Scientist: The target is a putative metal-dependent protease of the PAD1/JAB1 superfamily from Acidilobus, or possibly one domain of it: MKACEPLRLSRSLLEALSREASASGHEVVGFLLGVGCRALVVFPMENVASSSVEFLANPLDVVAAHNLAEALGLELIALYHSHPFGPAAPSSKDVEGMKWWPMTWLIVSAQGARAWRLAEGKAVEVPIELVA

The starting design is a 70-residue minibinder: MDFEDMTKEERKKLLDKIKKAIEELLEELAKEYKGDDDAYKRIKKRFDKILKNLLIALADIEDDPDSDEN

Structure prediction before any mutation:
Amino acid sequence: MKACEPLRLSRSLLEALSREASASGHEVVGFLLGVGCRALVVFPMENVASSSVEFLANPLDVVAAHNLAEALGLELIALYHSHPFGPAAPSSKDVEGMKWWPMTWLIVSAQGARAWRLAEGKAVEVPIELVA
Amino acid sequence: MDFEDMTKEERKKLLDKIKKAIEELLEELAKEYKGDDDAYKRIKKRFDKILKNLLIALADIEDDPDSDEN
Repeated sequence: MKACEPLRLSRSLLEALSREASASGHEVVGFLLGVGCRALVVFPMENVASSSVEFLANPLDVVAAHNLAEALGLELIALYHSHPFGPAAPSSKDVEGMKWWPMTWLIVSAQGARAWRLAEGKAVEVPIELVA
Repeated sequence: MDFEDMTKEERKKLLDKIKKAIEELLEELAKEYKGDDDAYKRIKKRFDKILKNLLIALADIEDDPDSDEN
């Protein structure tokens, strides 16, 4: 498991994610690209699923995220998505998704953001460290 | 070296290098597509958002209290 713990990102990047989630009115999804466990680049993707409890990123966006990471010498270090009407905690669908995307997941809600990883079949919270 | 171990100046340089690389990729895409191509517009819109967030991150580094130490 190469899930980042802690997940490090700037307060401004976290605020930008929160603004994107609020502006969309629907679930947003994307990758955080970075070095080690520090997120540097927010890569927004199209969510082609119809509900907030289901992750289904546009496959072309996933390929583009990997290509950009390679071009920049960065890694995909976290997946983020929003829960517009729920807590910053993974649903059962999110836990299923973590089996396919075994990385740190950042979940953004109206109340804030929390990070998670999969450990022995269940979600475990990961500390977020706000850095400059 | 981890980002957390970098000096303020090294962090600025890395983010600026990332920004310039993305700008170069956008220039290359502009040569290959016409401005009204739907795929190009979608890619450009995404990269513009990425660049906006990088500029915010660069501004945060400059406003960091540690910036007064030079």

How does it sit?

Colleague: Every structure and outcome here is computed, not measured. The binder's first helix lays Leu15 against target Leu40, and Ile18 and Ile22 against target Leu72. Its second helix runs past target Phe43, Pro44, Leu13 and Ser12. Binder Glu4, Arg42 and Arg46 form salt bridges.

Scientist: What does Glu4Trp/Ile18Tyr/Asp64Tyr do?

Colleague: Predicted affinity falls, and the variant has no reliable placement. Tryptophan cannot keep Glu4's salt bridge to target Arg8, and tyrosine may crowd target Leu72 and Leu74, where Ile18 fits.

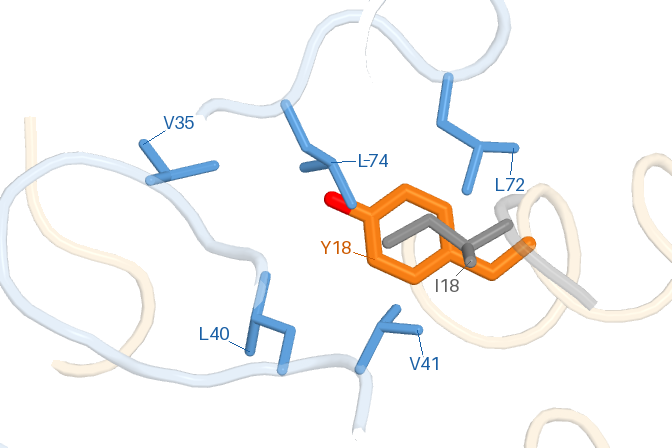
Ile18Tyr overlaid on the earlier pose near target Leu72 and Leu74, with old side chains gray, new ones orange and target residues blue. Each close-up shows one of several predicted models, with close polar atoms joined by dashes; the discussion ignores those that don't recur across predictions.

Scientist: And Phe3Met/Leu25Ile/Leu54Phe?

Colleague: It lowers predicted affinity, leaving the pose uncertain. Both leucines only graze the target, but Phe3 rests on target Arg38 and Leu40, where a flexible methionine may not replace a flat ring.

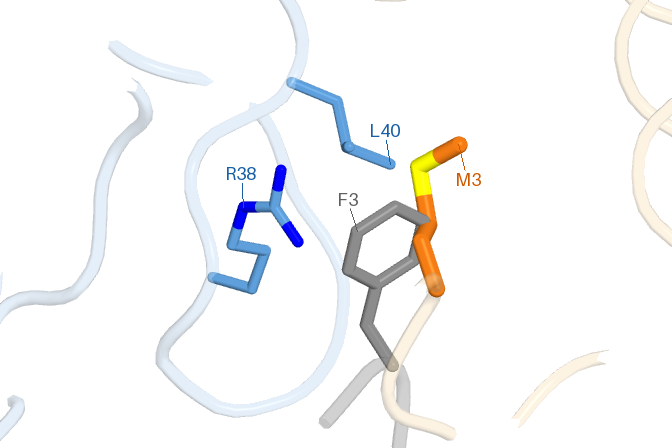
Phe3Met beside target Arg38 and Leu40.

Scientist: How about Lys49Arg/Ile56Met/Ile61Tyr?

Colleague: Predicted affinity drops, with no dependable pose. The changes alter the side chains meeting target Pro44, Ser12 and, faintly, Ala132. Those contacts don't identify a culprit.

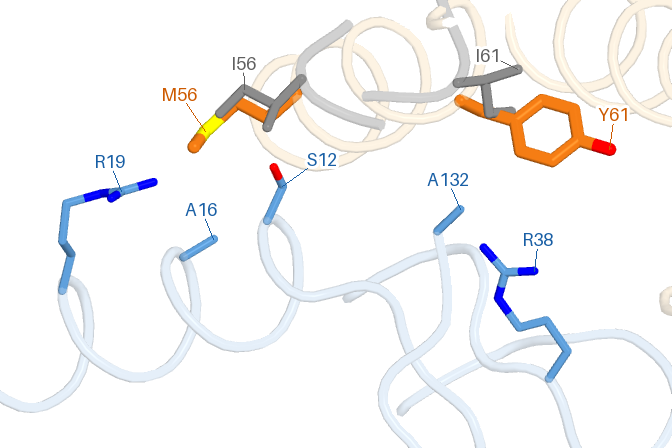
Ile56Met and Ile61Tyr with target Ser12, Ala16 and Ala132.

Scientist: What happens with Arg11Phe/Arg46Phe/Phe47Ala?

Colleague: Predicted affinity falls, and the docking is unresolved. Arg46 lies on target Phe43 and Pro44, hydrogen-bonds to that proline's backbone and pairs with target Asp61. Phenylalanine offers only packing. Phe47 has no steady target contact, but removing its ring could loosen the binder's fold.

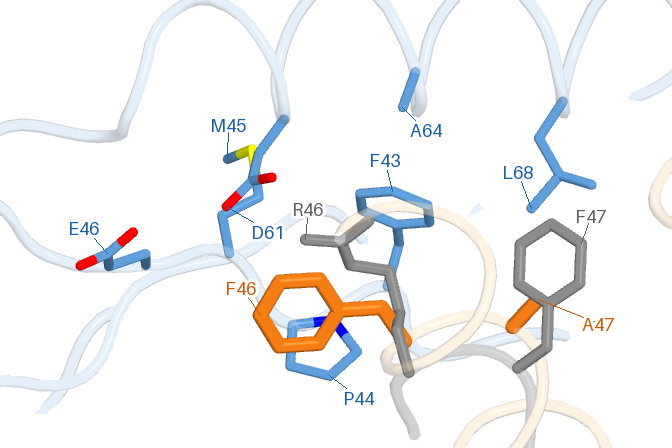
Arg46Phe and Phe47Ala near target Phe43, Pro44 and Asp61.

Scientist: And Arg42Lys/Ile56His?

Colleague: Down goes predicted affinity, along with confidence in the pose. Lysine keeps the charge but may not span target Glu46 and Asp61 as arginine does. Histidine puts a polar ring where isoleucine meets target Ser12.

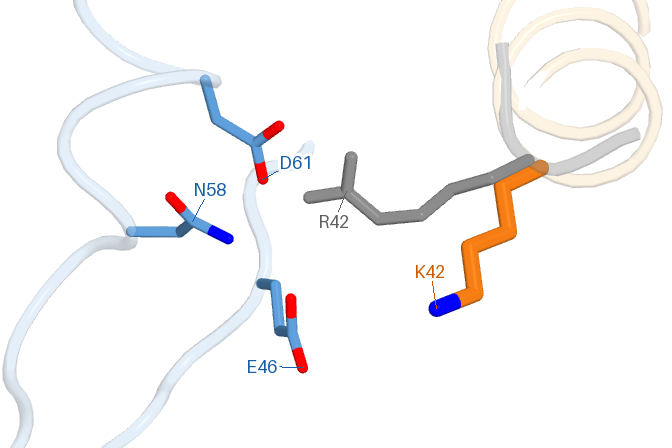
Arg42Lys with target Glu46, Asn58 and Asp61.

Scientist: What about Phe3Leu/Arg46Gln/Phe47Tyr?

Colleague: Predicted affinity falls without a clear binding position. The ring against target Arg38 and Leu40 is gone again, and glutamine is uncharged and may be too polar to cover target Phe43 well.

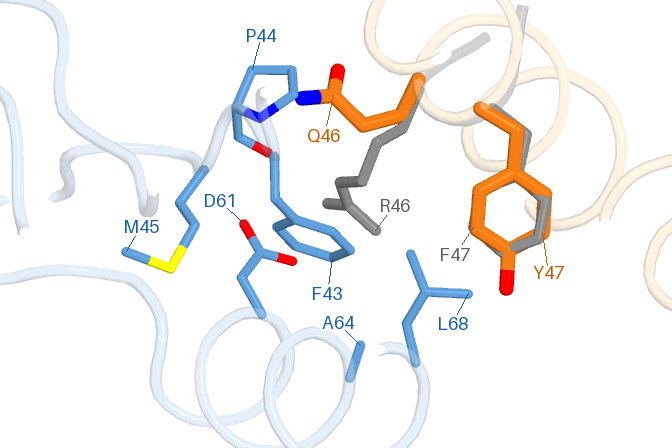
Arg46Gln and Phe47Tyr overlaid on the earlier pose near target Phe43, Pro44 and Asp61.

Scientist: Leu14Phe/Arg46Tyr/Ile56Met?

Colleague: This lowers predicted affinity too, and no pose is convincing. Leu14 only brushes target Val35 and Leu40. The variant repeats a ring at binder position 46 and methionine at 56, so either is suspect.

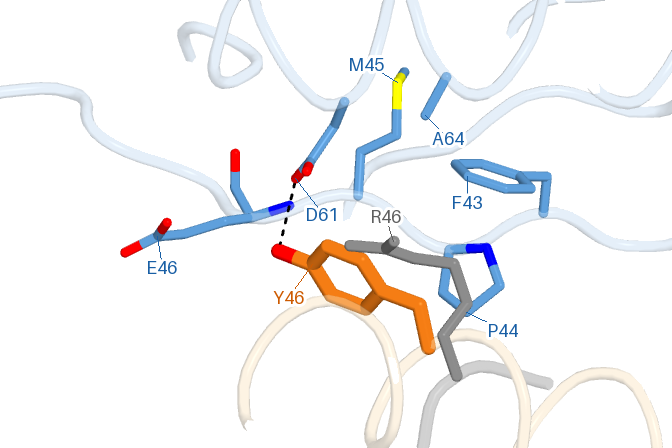
Arg46Tyr near target Phe43, Pro44 and Asp61.

Scientist: How does Arg11Leu/Leu14Lys fare?

Colleague: Predicted affinity declines, and the placement is doubtful. Arg11 has no steady target contact to lose. Lysine may bring unwelcome charge near target Val35 and Leu40, but the contacts explain little.

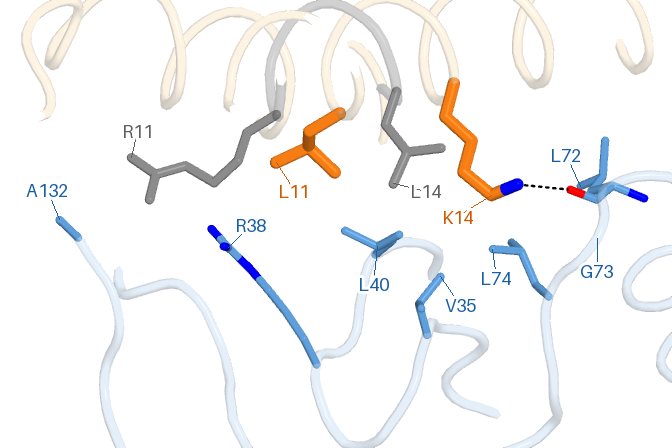
Arg11Leu and Leu14Lys near target Val35, Arg38 and Leu40.

Scientist: And Leu15Lys/Asn53Asp/Ile56Lys?

Colleague: There is a fall in predicted affinity and no settled pose. Three neutral residues, touching target Leu40, Leu13 and Ser12 respectively, become charged. Stripping water from charges to set them against a largely oily surface is probably costly.

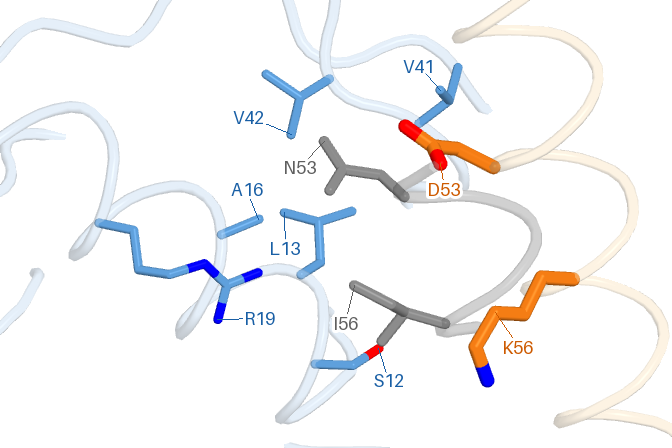
Asn53Asp and Ile56Lys with target Ser12, Leu13 and Val42.

Scientist: What comes of Phe3Val/Ile22Met?

Colleague: Predicted affinity falls, with the pose undetermined. Valine may be too short to cover target Arg38 and Leu40, while methionine trades a compact contact with target Leu72 for a floppier chain.

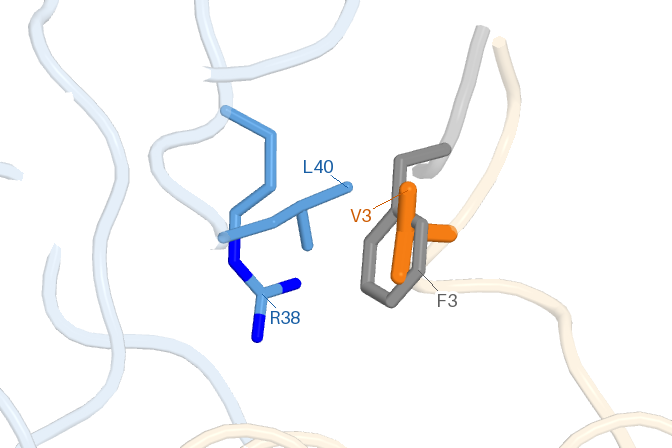
Phe3Val overlaid on the earlier pose beside target Arg38 and Leu40.

Scientist: Ile18Leu/Arg42Tyr/Asp60Tyr?

Colleague: Predicted affinity drops, and no arrangement is trustworthy. Leucine shifts the branching that meets target Leu72 and Leu74. The tyrosines remove Arg42's salt bridges and the carboxylate that hydrogen-bonds to target Ser12.

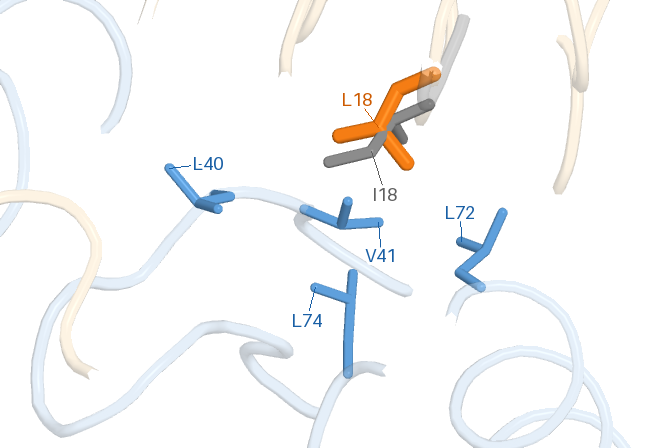
Ile18Leu overlaid on the earlier pose near target Leu72 and Leu74.

Scientist: What about Arg46Trp/Asn53Leu/Asp60Ser?

Colleague: It lowers predicted affinity and leaves the docking unclear. Tryptophan may be too bulky beside target Phe43, and serine too short to reach target Ser12. Leucine ought to suit target Leu13, but its own effect is hidden.

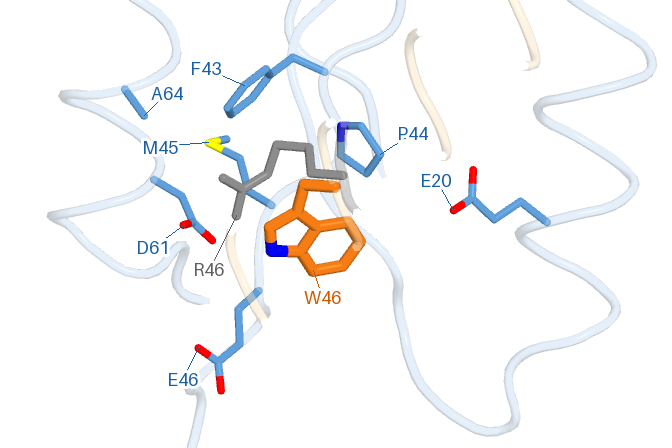
Arg46Trp near target Phe43, Pro44 and Asp61.

Scientist: And Glu4Asp/Arg46Leu/Asp64Ser?

Colleague: Predicted affinity rises, making this the current lead. Asp4 keeps the bridge to target Arg8 and adds packing and a bridge with target Arg38. Leu46 still covers target Phe43 and Pro44, while Ser64 only skims target Ala132. Arg46's hydrogen bond goes, as do the bridges from binder positions 42 and 46 to target Asp61, so these appear dispensable. Leucine may fit better than the rings or glutamine, though no change is isolated.

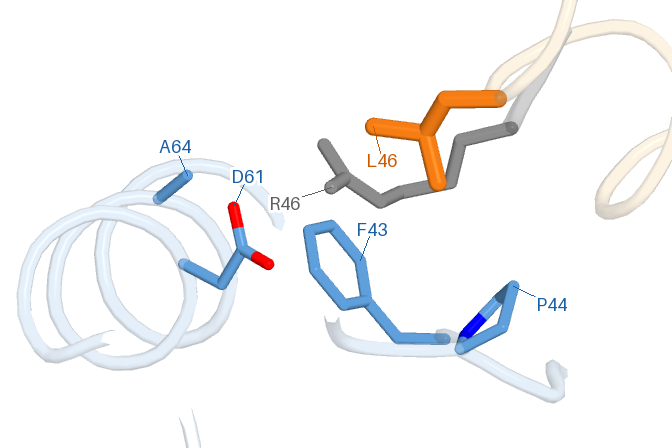
Arg46Leu with target Phe43, Pro44 and Asp61.

Scientist: On that lead, what does Ile22Leu/Lys49Gln/Ala57Val do?

Colleague: Predicted affinity rises sharply, and this becomes the current lead. Leu22 meets target Leu68 where isoleucine met target Leu72. Gln49 stays on target Pro44 and adds a hydrogen bond to target Glu20. Ala57 hardly reached target Leu40, whereas Val57 nestles against target Leu13. Fuller nonpolar packing plausibly contributes.

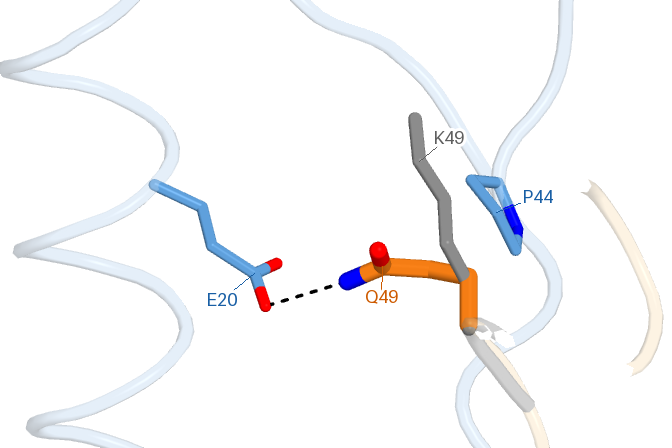
Lys49Gln with target Glu20 and Pro44.

Scientist: Then Ile18Thr/Leu54Ile/Val57Phe?

Colleague: Predicted affinity falls steeply, and the pose becomes unreliable. Threonine puts a hydroxyl against target Leu72 and Leu74, and phenylalanine may overfill valine's place beside target Leu13.

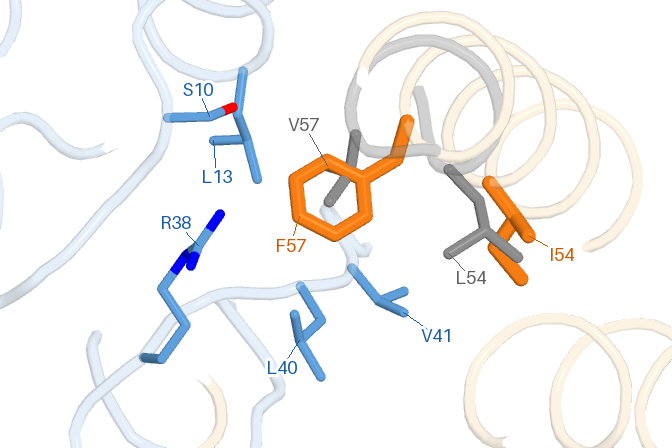
Leu54Ile and Val57Phe near target Leu13, Leu40 and Val41.

Scientist: How about Asp4Ser/Leu22Phe/Asn53Phe?

Colleague: A large fall in predicted affinity follows. Ser4 loses the packing and salt bridge with target Arg38, and Phe22 only grazes target Leu68 and Leu72. Phe53 extends asparagine's contacts with target Leu13 and Val42 to target Ala16, Leu17 and Glu20. Binder Phe3 also gains target Val35, and binder Lys52 pairs with target Glu20. The losses may outweigh these gains, or the new ring may fit poorly.

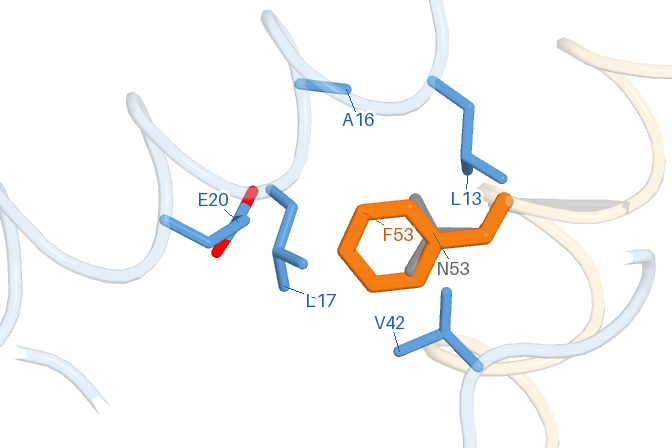
Asn53Phe with target Leu13, Ala16, Leu17, Glu20 and Val42.

Scientist: And Phe3Val/Ile50Val/Asp60Ser?

Colleague: Predicted affinity plunges, with no credible pose. All three side chains shrink, probably weakening the packing on target Arg38, Leu40 and Phe43, and the hydrogen bonds Asp60 now makes to target Ser10 and Ser12.

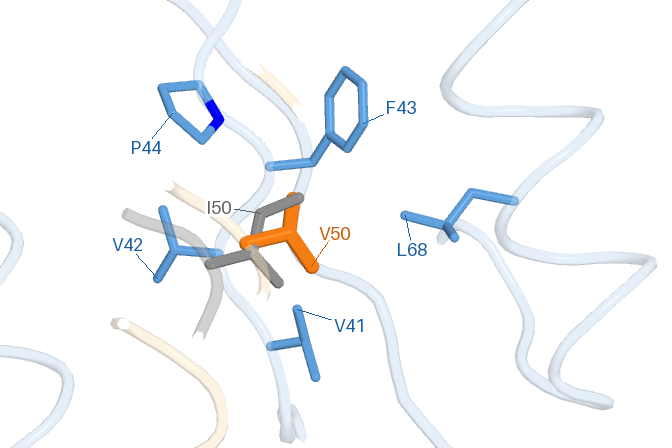
Ile50Val near target Val42, Phe43 and Pro44.

Scientist: What does Lys12Leu/Ala21Ile give?

Colleague: Predicted affinity rises, and the variant takes over as the current lead. Ile21 lies against target Leu72, which alanine scarcely reached. That nonpolar contact is the likelier cause, since binder position 12 has no steady target contact before or after, though an indirect effect is possible.

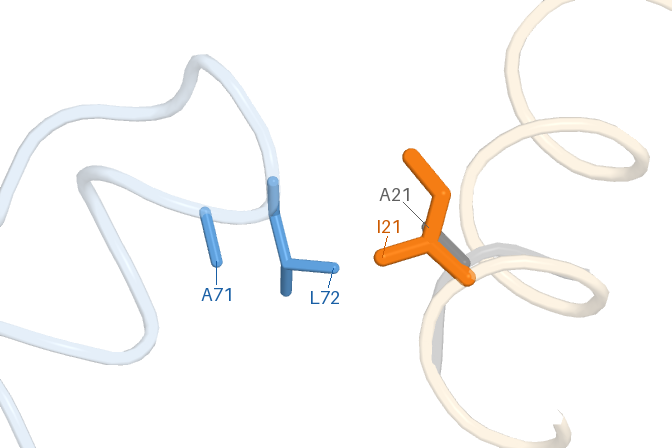
Ala21Ile beside target Ala71 and Leu72.

Scientist: And Lys13Asp/Leu26Met/Glu28Met?

Colleague: Predicted affinity is essentially unchanged, so the current lead stays. None of these first-helix positions holds a contact with the target in either form.

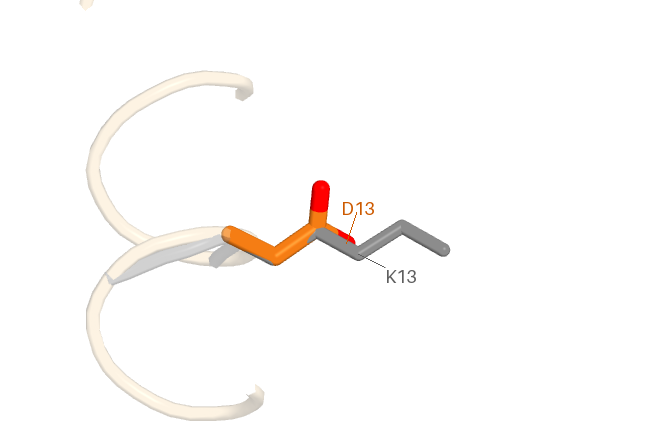
Lys13Asp, with no target residue close enough to draw.

Scientist: Which design is best overall?

Colleague: The one carrying Glu4Asp/Lys12Leu/Ala21Ile/Ile22Leu/Arg46Leu/Lys49Gln/Ala57Val/Asp64Ser. Its modelled interface is confident and its predicted affinity is far above the start's: MDFDDMTKEERLKLLDKIKKILEELLEELAKEYKGDDDAYKRIKKLFDQILKNLLIVLADIEDSPDSDEN

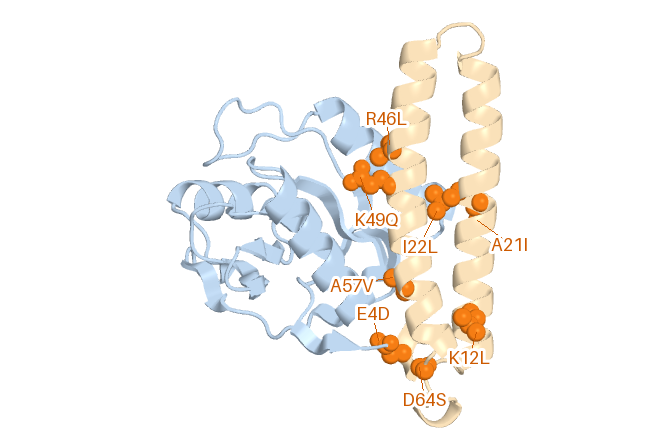
The final complex, target pale blue and binder pale orange, with side chains that differ from the start as orange spheres.

Scientist: So what does this target want from a binder?

Colleague: The predictions favor medium-sized aliphatic side chains on its nonpolar patches. Binder Ile18, Ile21 and Leu22 surround target Leu72, with Leu22 also reaching target Leu68. Leu46 and Ile50 cover target Phe43, Val57 meets target Leu13, Ile56 meets target Ser12, and Leu15 joins the aromatic Phe3 on target Leu40.

They also favor carboxylates at binder positions 4 and 60, for target Arg38 and for target Ser10 and Ser12. Neutral amides serve at 49, on target Pro44, and 53, on target Leu13 and Val42. Gln49's hydrogen bond and Asp4's bridge to target Arg8 are absent from the final model, so I would rely on neither.

The predictions argue against shrinking Phe3, removing those carboxylates, adding charge against the nonpolar patches, or placing large rings at binder positions 18, 22, 46, 53 or 57. Because the changes always come in groups, each of these preferences remains an inference.